# An antibody Fv against a DUF2190 domain-containing protein

How does a binder grip a surface where carboxylates lie among alanines, glycines and branched hydrocarbon side chains? Covering the nonpolar groups is generally favorable, but stripping water from a charge costs energy. The site considered here, on a bacterial DUF2190 domain-containing protein, poses this problem.

Target sequence: MSTTLKNISVYNPGQDITGEAGGSITARTFLKINGNRTGGGNINVVTATAAGRVCGVAANDAASGELVTIARGNSRVVKVTTAGIVVAGAEVEVGSAGKAVTLDAGVAVGYAITGAASGADAEISLY

Starting Fv: VH: EVQLVQSGAEVKKPGSSVKVSCKASGGSLDYVYISWVRQAPGQGLEWMGAIYITSGNTNYAQKFQGRVTITADESTSTAYMELSSLRSEDTAVYYCARGDNDTRSFPYWGQGTLVTVSS VL: NFMLTQPHSVSESPGKTVTISCTRSSGDIRLFYLQWYQQRPGSAPTTVIYEFNKRPSGVPDRFSGSIDSSSNSASLTISGLKTEDEADYYCQSRDYSTRTHVFGGGTKLTVL

The predicted pose of the binder on its target:
Amino acid sequence: MSTTLKNISVYNPGQDITGEAGGSITARTFLKINGNRTGGGNINVVTATAAGRVCGVAANDAASGELVTIARGNSRVVKVTTAGIVVAGAEVEVGSAGKAVTLDAGVAVGYAITGAASGADAEISLY
Amino acid sequence: EVQLVQSGAEVKKPGSSVKVSCKASGGSLDYVYISWVRQAPGQGLEWMGAIYITSGNTNYAQKFQGRVTITADESTSTAYMELSSLRSEDTAVYYCARGDNDTRSFPYWGQGTLVTVSS
Amino acid sequence: NFMLTQPHSVSESPGKTVTISCTRSSGDIRLFYLQWYQQRPGSAPTTVIYEFNKRPSGVPDRFSGSIDSSSNSASLTISGLKTEDEADYYCQSRDYSTRTHVFGGGTKLTVL
């Protein structure tokens, strides 16, 4: 018996996906969607803006036009560089330059499994 | 350079409300966090609440919950603080301050708006 | 949530050193950035210390900040005290549990 599914998953939960950098990207920073897919068919990403939504965390450095691996997935734990104090157990939002800060009134994007002083990496469980 | 310009002084009667504006200019346009802090004559600084202008998300101090409403107009980068059911104890200078998202400090302050509540 | 407690007033002579304390009632002070603001009469506050011990550009190095984990307190130290340092001083920190900001009660510094 053949059944054609009309809506197949584009990406599976927790799967890394490939993006194309719309500008300079540093590993262990949050990313956001920068528009529709690029001409090469890649997810179009840039460093996330402070307090904003995210699509995942950069797994590698990338210059504009280069490929970046996007680490994502609910409950996935990844390292994220901090821009201010991140308190263990607290929710986080995006700070400057795509780095993590403890949640204020921005968009919560995960919570800290481990905290960190500014500039160190915290282990963030992604939402 | 970041600047915060507030509306002018107000004289109000008890039981009325007041709405103070704070226009932010300069600095990054991606993220503007405005807090409201008041200071009664001879007293200390008292944080009232805040808003992220771009998202409209707010937080209020427990003391002012239910009496204060903070809103924003993103197109003009202006925050507003409205305090209702005014009492003489609400006579104070009301400041707006722009926060730093990383340090959670207030490096930029408006000039202050004196609100006098008297009969 | 927590409170920040400061002495109501301190005084000292010109040229001397003064220290203003700010005690955090709960939670380890080392985990939460703390700022100091100076407010002269009739003016808005200005930052003299942020992130425990950092000075903004234009703040003289005679202003310094420190923390003491054993007393769970921060200190603002002003050396070489000048008459223009006469002002109110406030400490401030964020309350992450309630997503609010907390100011200390303020300290009036008198230079005489």

Every structure and every effect on binding described here is computed, and none is measured. Binder residues are labeled VH or VL, unlabeled residues belong to the target, and numbering runs sequentially along each chain without following an antibody scheme. Each candidate is compared with the parent sequence, meaning the best design so far.

## CDR-H2 and the contacts around Ile85 and Ala50

The first candidate carries VH N59W, which replaces a CDR-H2 asparagine that only grazes the target's Asp104 and Ala105. Predicted affinity falls, and the substitution is dropped. The modelled complex is too uncertain to assign new contacts, though an indole may be too bulky for this position.

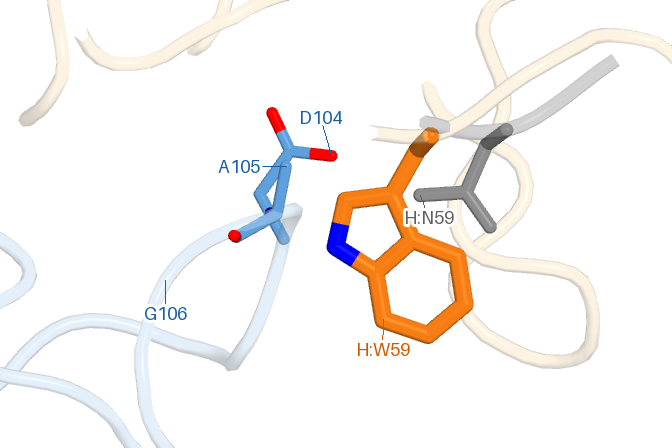
VH N59W beside Asp104, Ala105 and Gly106, with the old side chain in gray, the new one in orange and target residues in blue. In every panel, a dashed line is a polar contact in that particular model; the text goes by what most predictions agree on, which may be fewer bonds.

The next candidate combines VH N59Y, at the same position, with VL Y33L, which replaces a CDR-L1 tyrosine resting against Gly84 and Ile85. The pair underperforms in silico and is set aside. No reliable binding geometry emerges, and either the added ring in VH or the lost ring in VL could be responsible.

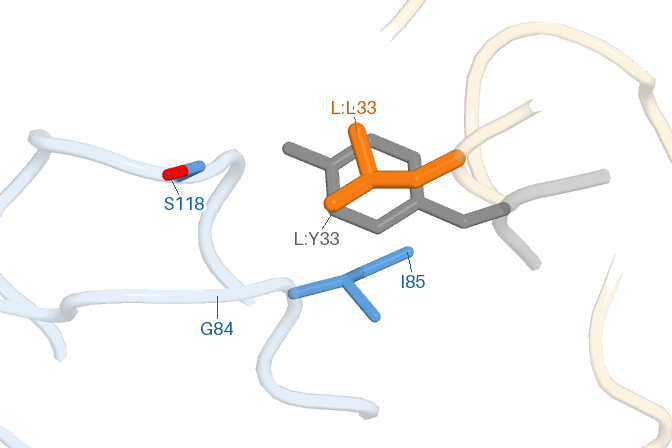
VL Y33L with target residues Gly84, Ile85 and Ser118.

VH Y31V and VL F52H are introduced together. VH Tyr31 lies against Ala50 and Ala51 and hydrogen-bonds to Glu93, while VL Phe52 covers Ile85. Predicted affinity is essentially unchanged, so the parent sequence stays. The valine retains only the Ala50 contact, and the histidine finds no consistent partner. This suggests that the lost contacts contribute little in this background.

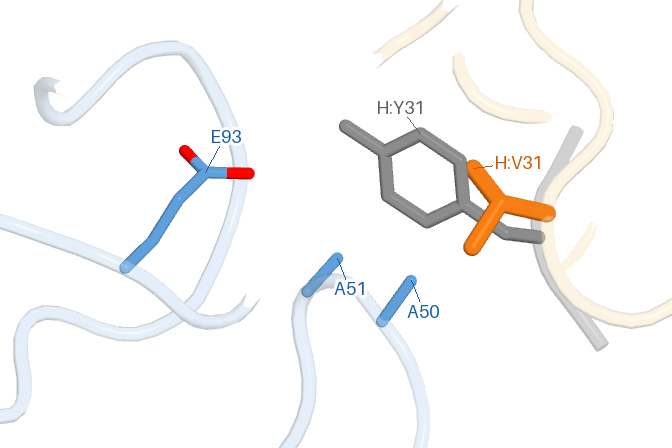
VH Y31V near Ala50, Ala51 and Glu93.

## CDR-H3 and CDR-L1 at Ser96 and Ile85

In CDR-H3, VH N101I replaces an asparagine that hydrogen-bonds to the backbone of Val94. The candidate is expected to be a much stronger binder and becomes the parent sequence. The isoleucine sits against Ser96, and other contacts adjust: VH Tyr33 gains a hydrogen bond to Asp104, VH Tyr52 switches its hydrogen bond from Asp104 to Glu93, and VH Asp102 reaches Val101. A nonpolar side chain is probably cheaper to bury here than an amide, and it may also let neighboring loops settle more favorably.

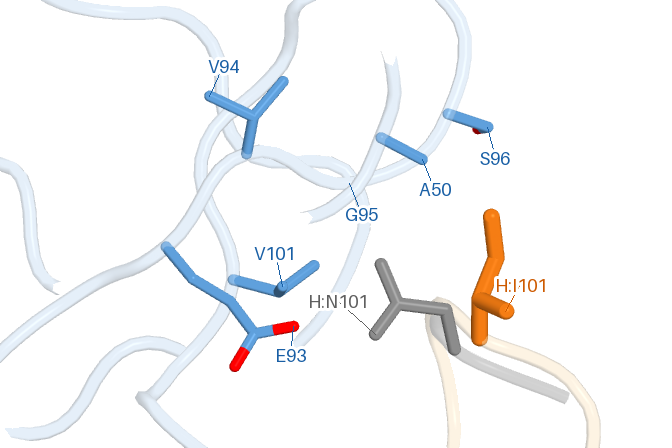
VH N101I among Ala50, Glu93, Val94, Gly95, Ser96 and Val101.

VL Y33K puts a flexible, charged side chain in place of the ring that covers Gly84 and Ile85. Predicted affinity falls sharply, and the tyrosine is retained. The lysine variant cannot be placed on the target with confidence. A broad aromatic face plausibly suits this uncharged patch, a reading consistent with the earlier pair that put leucine here.

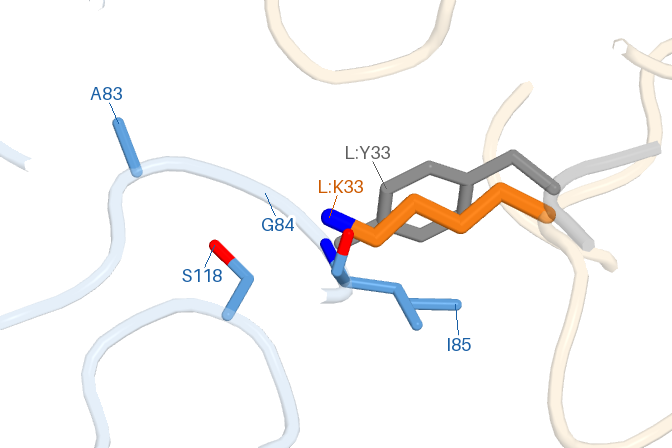
VL Y33K, overlaid on the parent's pose, with Ala83, Gly84, Ile85 and Ser118.

VH D102I replaces an aspartate that touches Ala83 and Val101 and hydrogen-bonds to the side chain and backbone of Ser96. The substitution is predicted to destabilize the complex severely and is discarded. There is no dependable structure to inspect, but an isoleucine side chain cannot accept hydrogen bonds, so the loss of the Ser96 anchor is a likely cause. Adjacent loop positions can thus prefer very different chemistry.

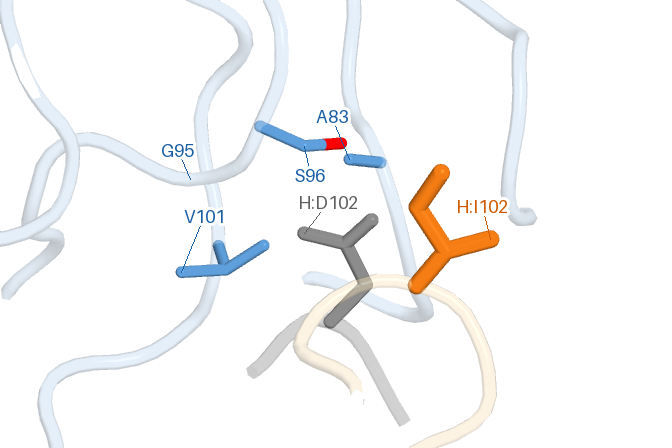
VH D102I with Ala83, Gly95, Ser96 and Val101.

## Around the Asp104 loop

Another candidate pairs VH Y52L with VL R94F. VH Tyr52 contacts Ala51, Ala105 and Gly106 and hydrogen-bonds to Glu93. VL Arg94, in CDR-L3, forms a salt bridge with Asp104 and a hydrogen bond to the Leu103 backbone. Together the substitutions are expected to enhance affinity, and both are carried forward.

The leucine now rests on Ala105 and the phenylalanine on Asp104. VH Ile101 shifts from Ser96 to Ala50 and Ala51, and VH Tyr33 picks up Ala105. Meanwhile, VH Asp102 leaves Val101, and VH Arg104 loses its own salt bridge to Asp104. Better nonpolar packing may outweigh the lost ion pairs, although neither substitution can be credited alone.

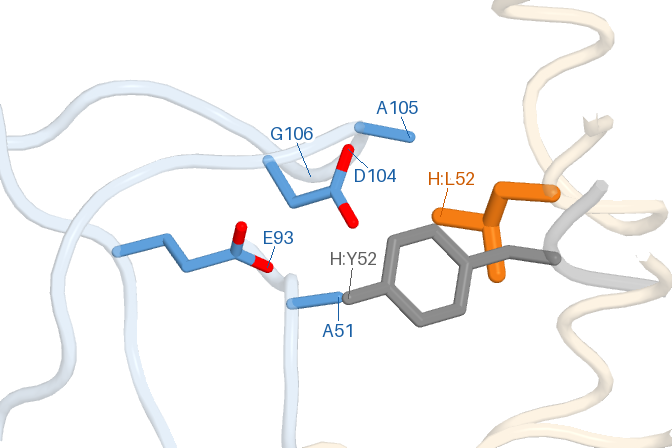
VH Y52L amid Ala51, Glu93, Asp104, Ala105 and Gly106.

In CDR-H1, VH Y33R replaces a tyrosine that hydrogen-bonds to Asp104 and lies along both Asp104 and Ala105. This candidate is expected to be a weaker binder and is not kept. Arginine preserves the packing and makes a salt bridge with Asp104, while VH Tyr31 gains contact with Ala50. However, VH Asn59 loses a hydrogen bond to Asp104, and VH Ile101 parts from Ala51. The new ion pair may not repay these losses and the cost of desolvating another charge.

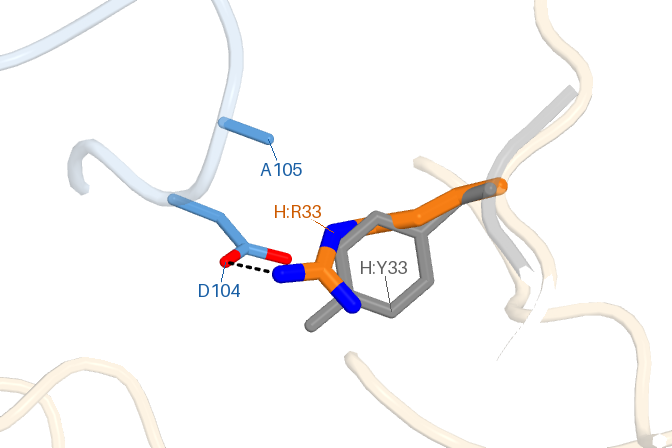
VH Y33R next to Asp104 and Ala105.

## CDR-H1 and CDR-H3 along the strands and adjoining loops

VH Y33N and VH D102S shorten the tyrosine at Asp104 and Ala105 and the aspartate that touches Ala83 and hydrogen-bonds to Ser96. The candidate underperforms in silico by a wide margin, leaving the parent sequence in place. Its binding mode is unresolved. Both replacements are polar but may be too short to reach the old partners, and their separate effects are unknown.

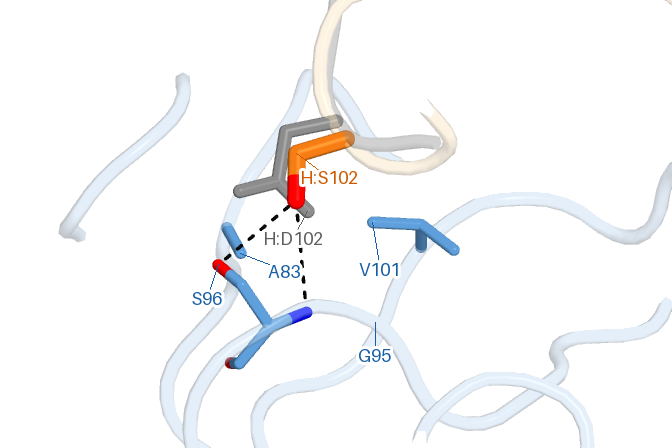
VH D102S near Ala83, Gly95, Ser96 and Val101.

VH D102K reverses the charge facing Ser96, and the accompanying VL H101I replaces a histidine in marginal contact with Asp104. A steep fall in predicted affinity rules this pair out, and no trustworthy pose is obtained. Lysine's ammonium group cannot accept hydrogen bonds as aspartate does, which could explain the result, though the VL substitution may contribute.

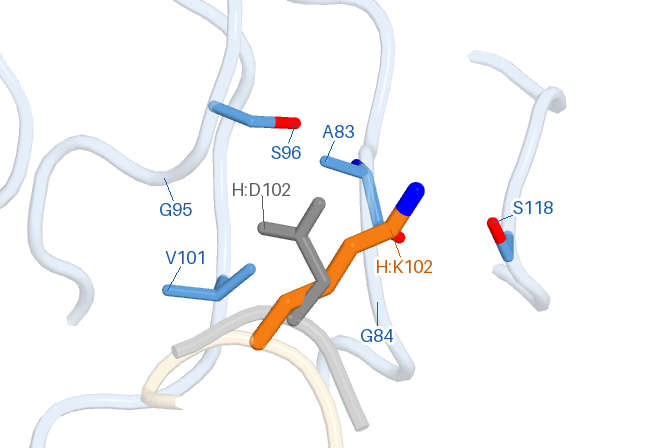
VH D102K, superimposed on the parent's pose, with Ala83, Gly84, Gly95, Ser96, Val101 and Ser118.

VH Y31F removes the hydroxyl from a ring touching Ala51, while VH I101F enlarges the residue seated on Ala50, Ala51 and Gly95. The combination is expected to reduce affinity greatly and is rejected. Its contacts cannot be assigned reliably. Since VH position 31 accepted valine in an earlier pair, crowding at VH position 101 is the likelier explanation, but that substitution is not tested alone.

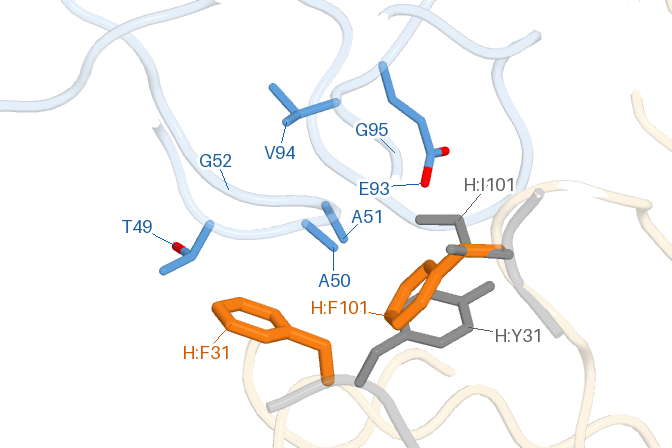
VH I101F and VH Y31F with the target segments Thr49 to Gly52 and Glu93 to Gly95.

VH R104K exchanges one cation for another. The arginine forms a salt bridge with Glu93, hydrogen-bonds to the Thr102 backbone and leans on the target's Asp104. Lysine is predicted to stabilize the complex and joins the parent sequence. It keeps the Glu93 and Thr102 interactions but gives up Asp104. VH Ile101 now meets Glu93, and VL Tyr33 gains hydrogen bonds to the backbones of Ile85 and Thr102, whereas VL Tyr96 leaves Thr102 and VL Arg99 leaves Asp104. The slimmer cation may allow its neighbors a closer fit.

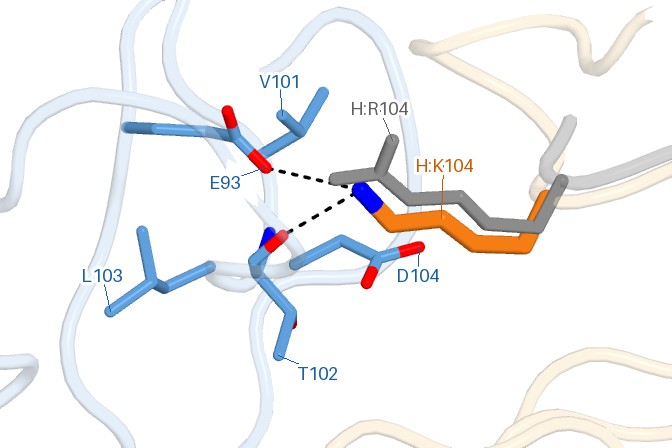
VH R104K with Glu93 and the target stretch from Val101 to Asp104.

## Val87, Asp104 and Ala105

VL F32Y adds a hydroxyl to a CDR-L1 ring lying against Val87. The candidate performs about the same in silico, and phenylalanine stays. Tyrosine keeps the Val87 contact, while VH Asp102 loses its packing against Ser96. The ring common to both residues appears sufficient.

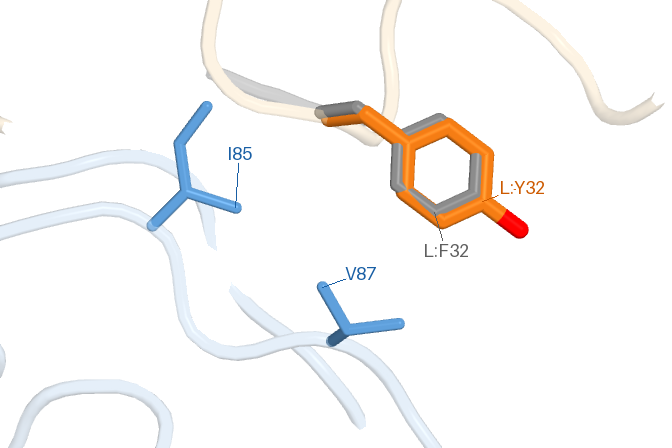
VL F32Y beside Ile85 and Val87.

VH Y33R now returns in the background containing VH Lys104, again replacing the tyrosine that hydrogen-bonds to Asp104 and covers it and Ala105. Predicted affinity holds roughly level, so the substitution is not adopted. Arginine pairs with Asp104 and touches Ala105, and VL Arg99 regains Asp104. In exchange, VL Phe94 loses Leu103 and VL His101 loses a hydrogen bond to Asp104. These changes may cancel out. The contrast with the earlier result suggests that the cost of this arginine depends on the residue at VH position 104.

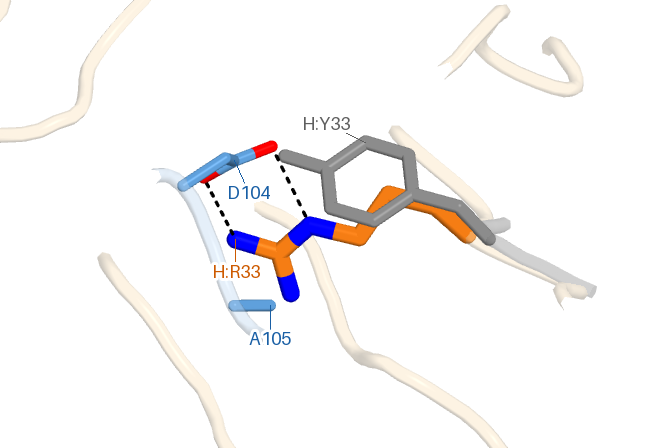
VH Y33R shown with target residues Asp104 and Ala105.

In CDR-H2, VH N57D and VH N59Y replace asparagines that hydrogen-bond to the Ala105 backbone and to Asp104, respectively. The result is expected to be a much weaker binder, and neither substitution is kept. The aspartate scarcely reaches Ala105, while the tyrosine lies against that residue and bonds to its backbone. VH Lys104 and VL Arg99 gain contacts with Asp104, but VH Ile101 loses Glu93 and VL Tyr33 loses its backbone hydrogen bonds. Repulsion near Asp104, excess bulk at VH position 59, or both may displace the Fv.

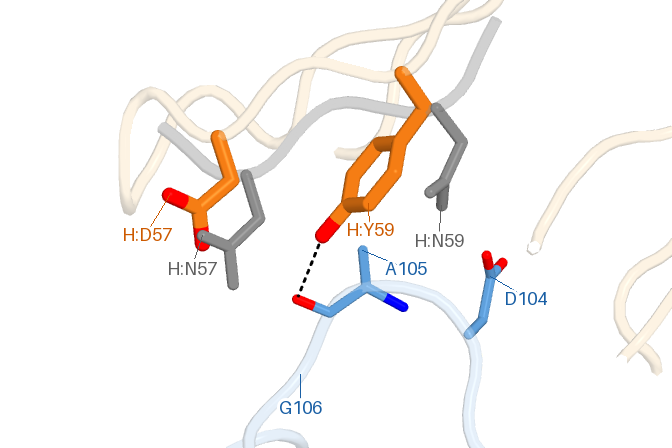
VH N59Y and VH N57D alongside Asp104, Ala105 and Gly106.

## The interface as a whole

The best design carries VH Y52L, VH N101I, VH R104K and VL R94F, and it far outperforms the starting Fv in silico.

Final Fv: VH: EVQLVQSGAEVKKPGSSVKVSCKASGGSLDYVYISWVRQAPGQGLEWMGAILITSGNTNYAQKFQGRVTITADESTSTAYMELSSLRSEDTAVYYCARGDIDTKSFPYWGQGTLVTVSS VL: NFMLTQPHSVSESPGKTVTISCTRSSGDIRLFYLQWYQQRPGSAPTTVIYEFNKRPSGVPDRFSGSIDSSSNSASLTISGLKTEDEADYYCQSFDYSTRTHVFGGGTKLTVL

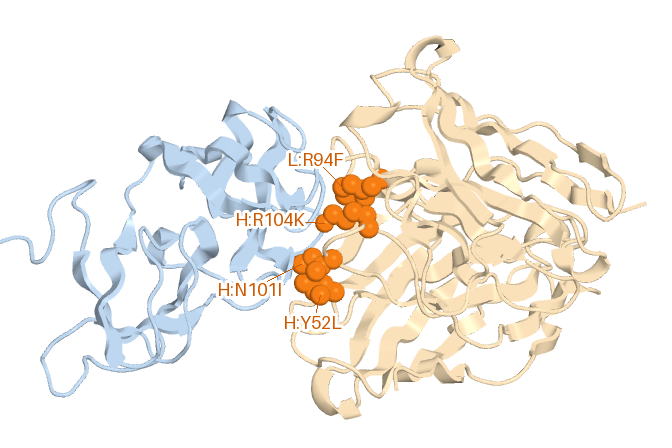
The whole final complex, with the target in pale blue, the binder in pale orange and side chains that differ from the start as orange spheres.

The predictions favor an interface centered on CDR-H3: a branched aliphatic residue at VH 101 over Ala50, Ala51 and Gly95, aspartate at VH 102 for Ser96, and lysine at VH 104 for Glu93 and the Thr102 backbone. They also favor tyrosine at VL 33, against Ile85 and Thr102. Around Asp104 and Ala105, the preferred arrangement combines neutral hydrogen bonding from VH Tyr33, VH Asn57 and VH Asn59 with packing from VH Leu52 and VL Phe94, which are supported only as a pair. VH 31, VL 32 and VL 52 appear more tolerant.

The same predictions argue against replacing VH Asp102 or VL Tyr33, against large rings at VH 59 and, less certainly, against a ring at VH 101 or an acid at VH 57. Although the site is acidic, adding a salt bridge to Asp104 from VH 33 brings no predicted gain.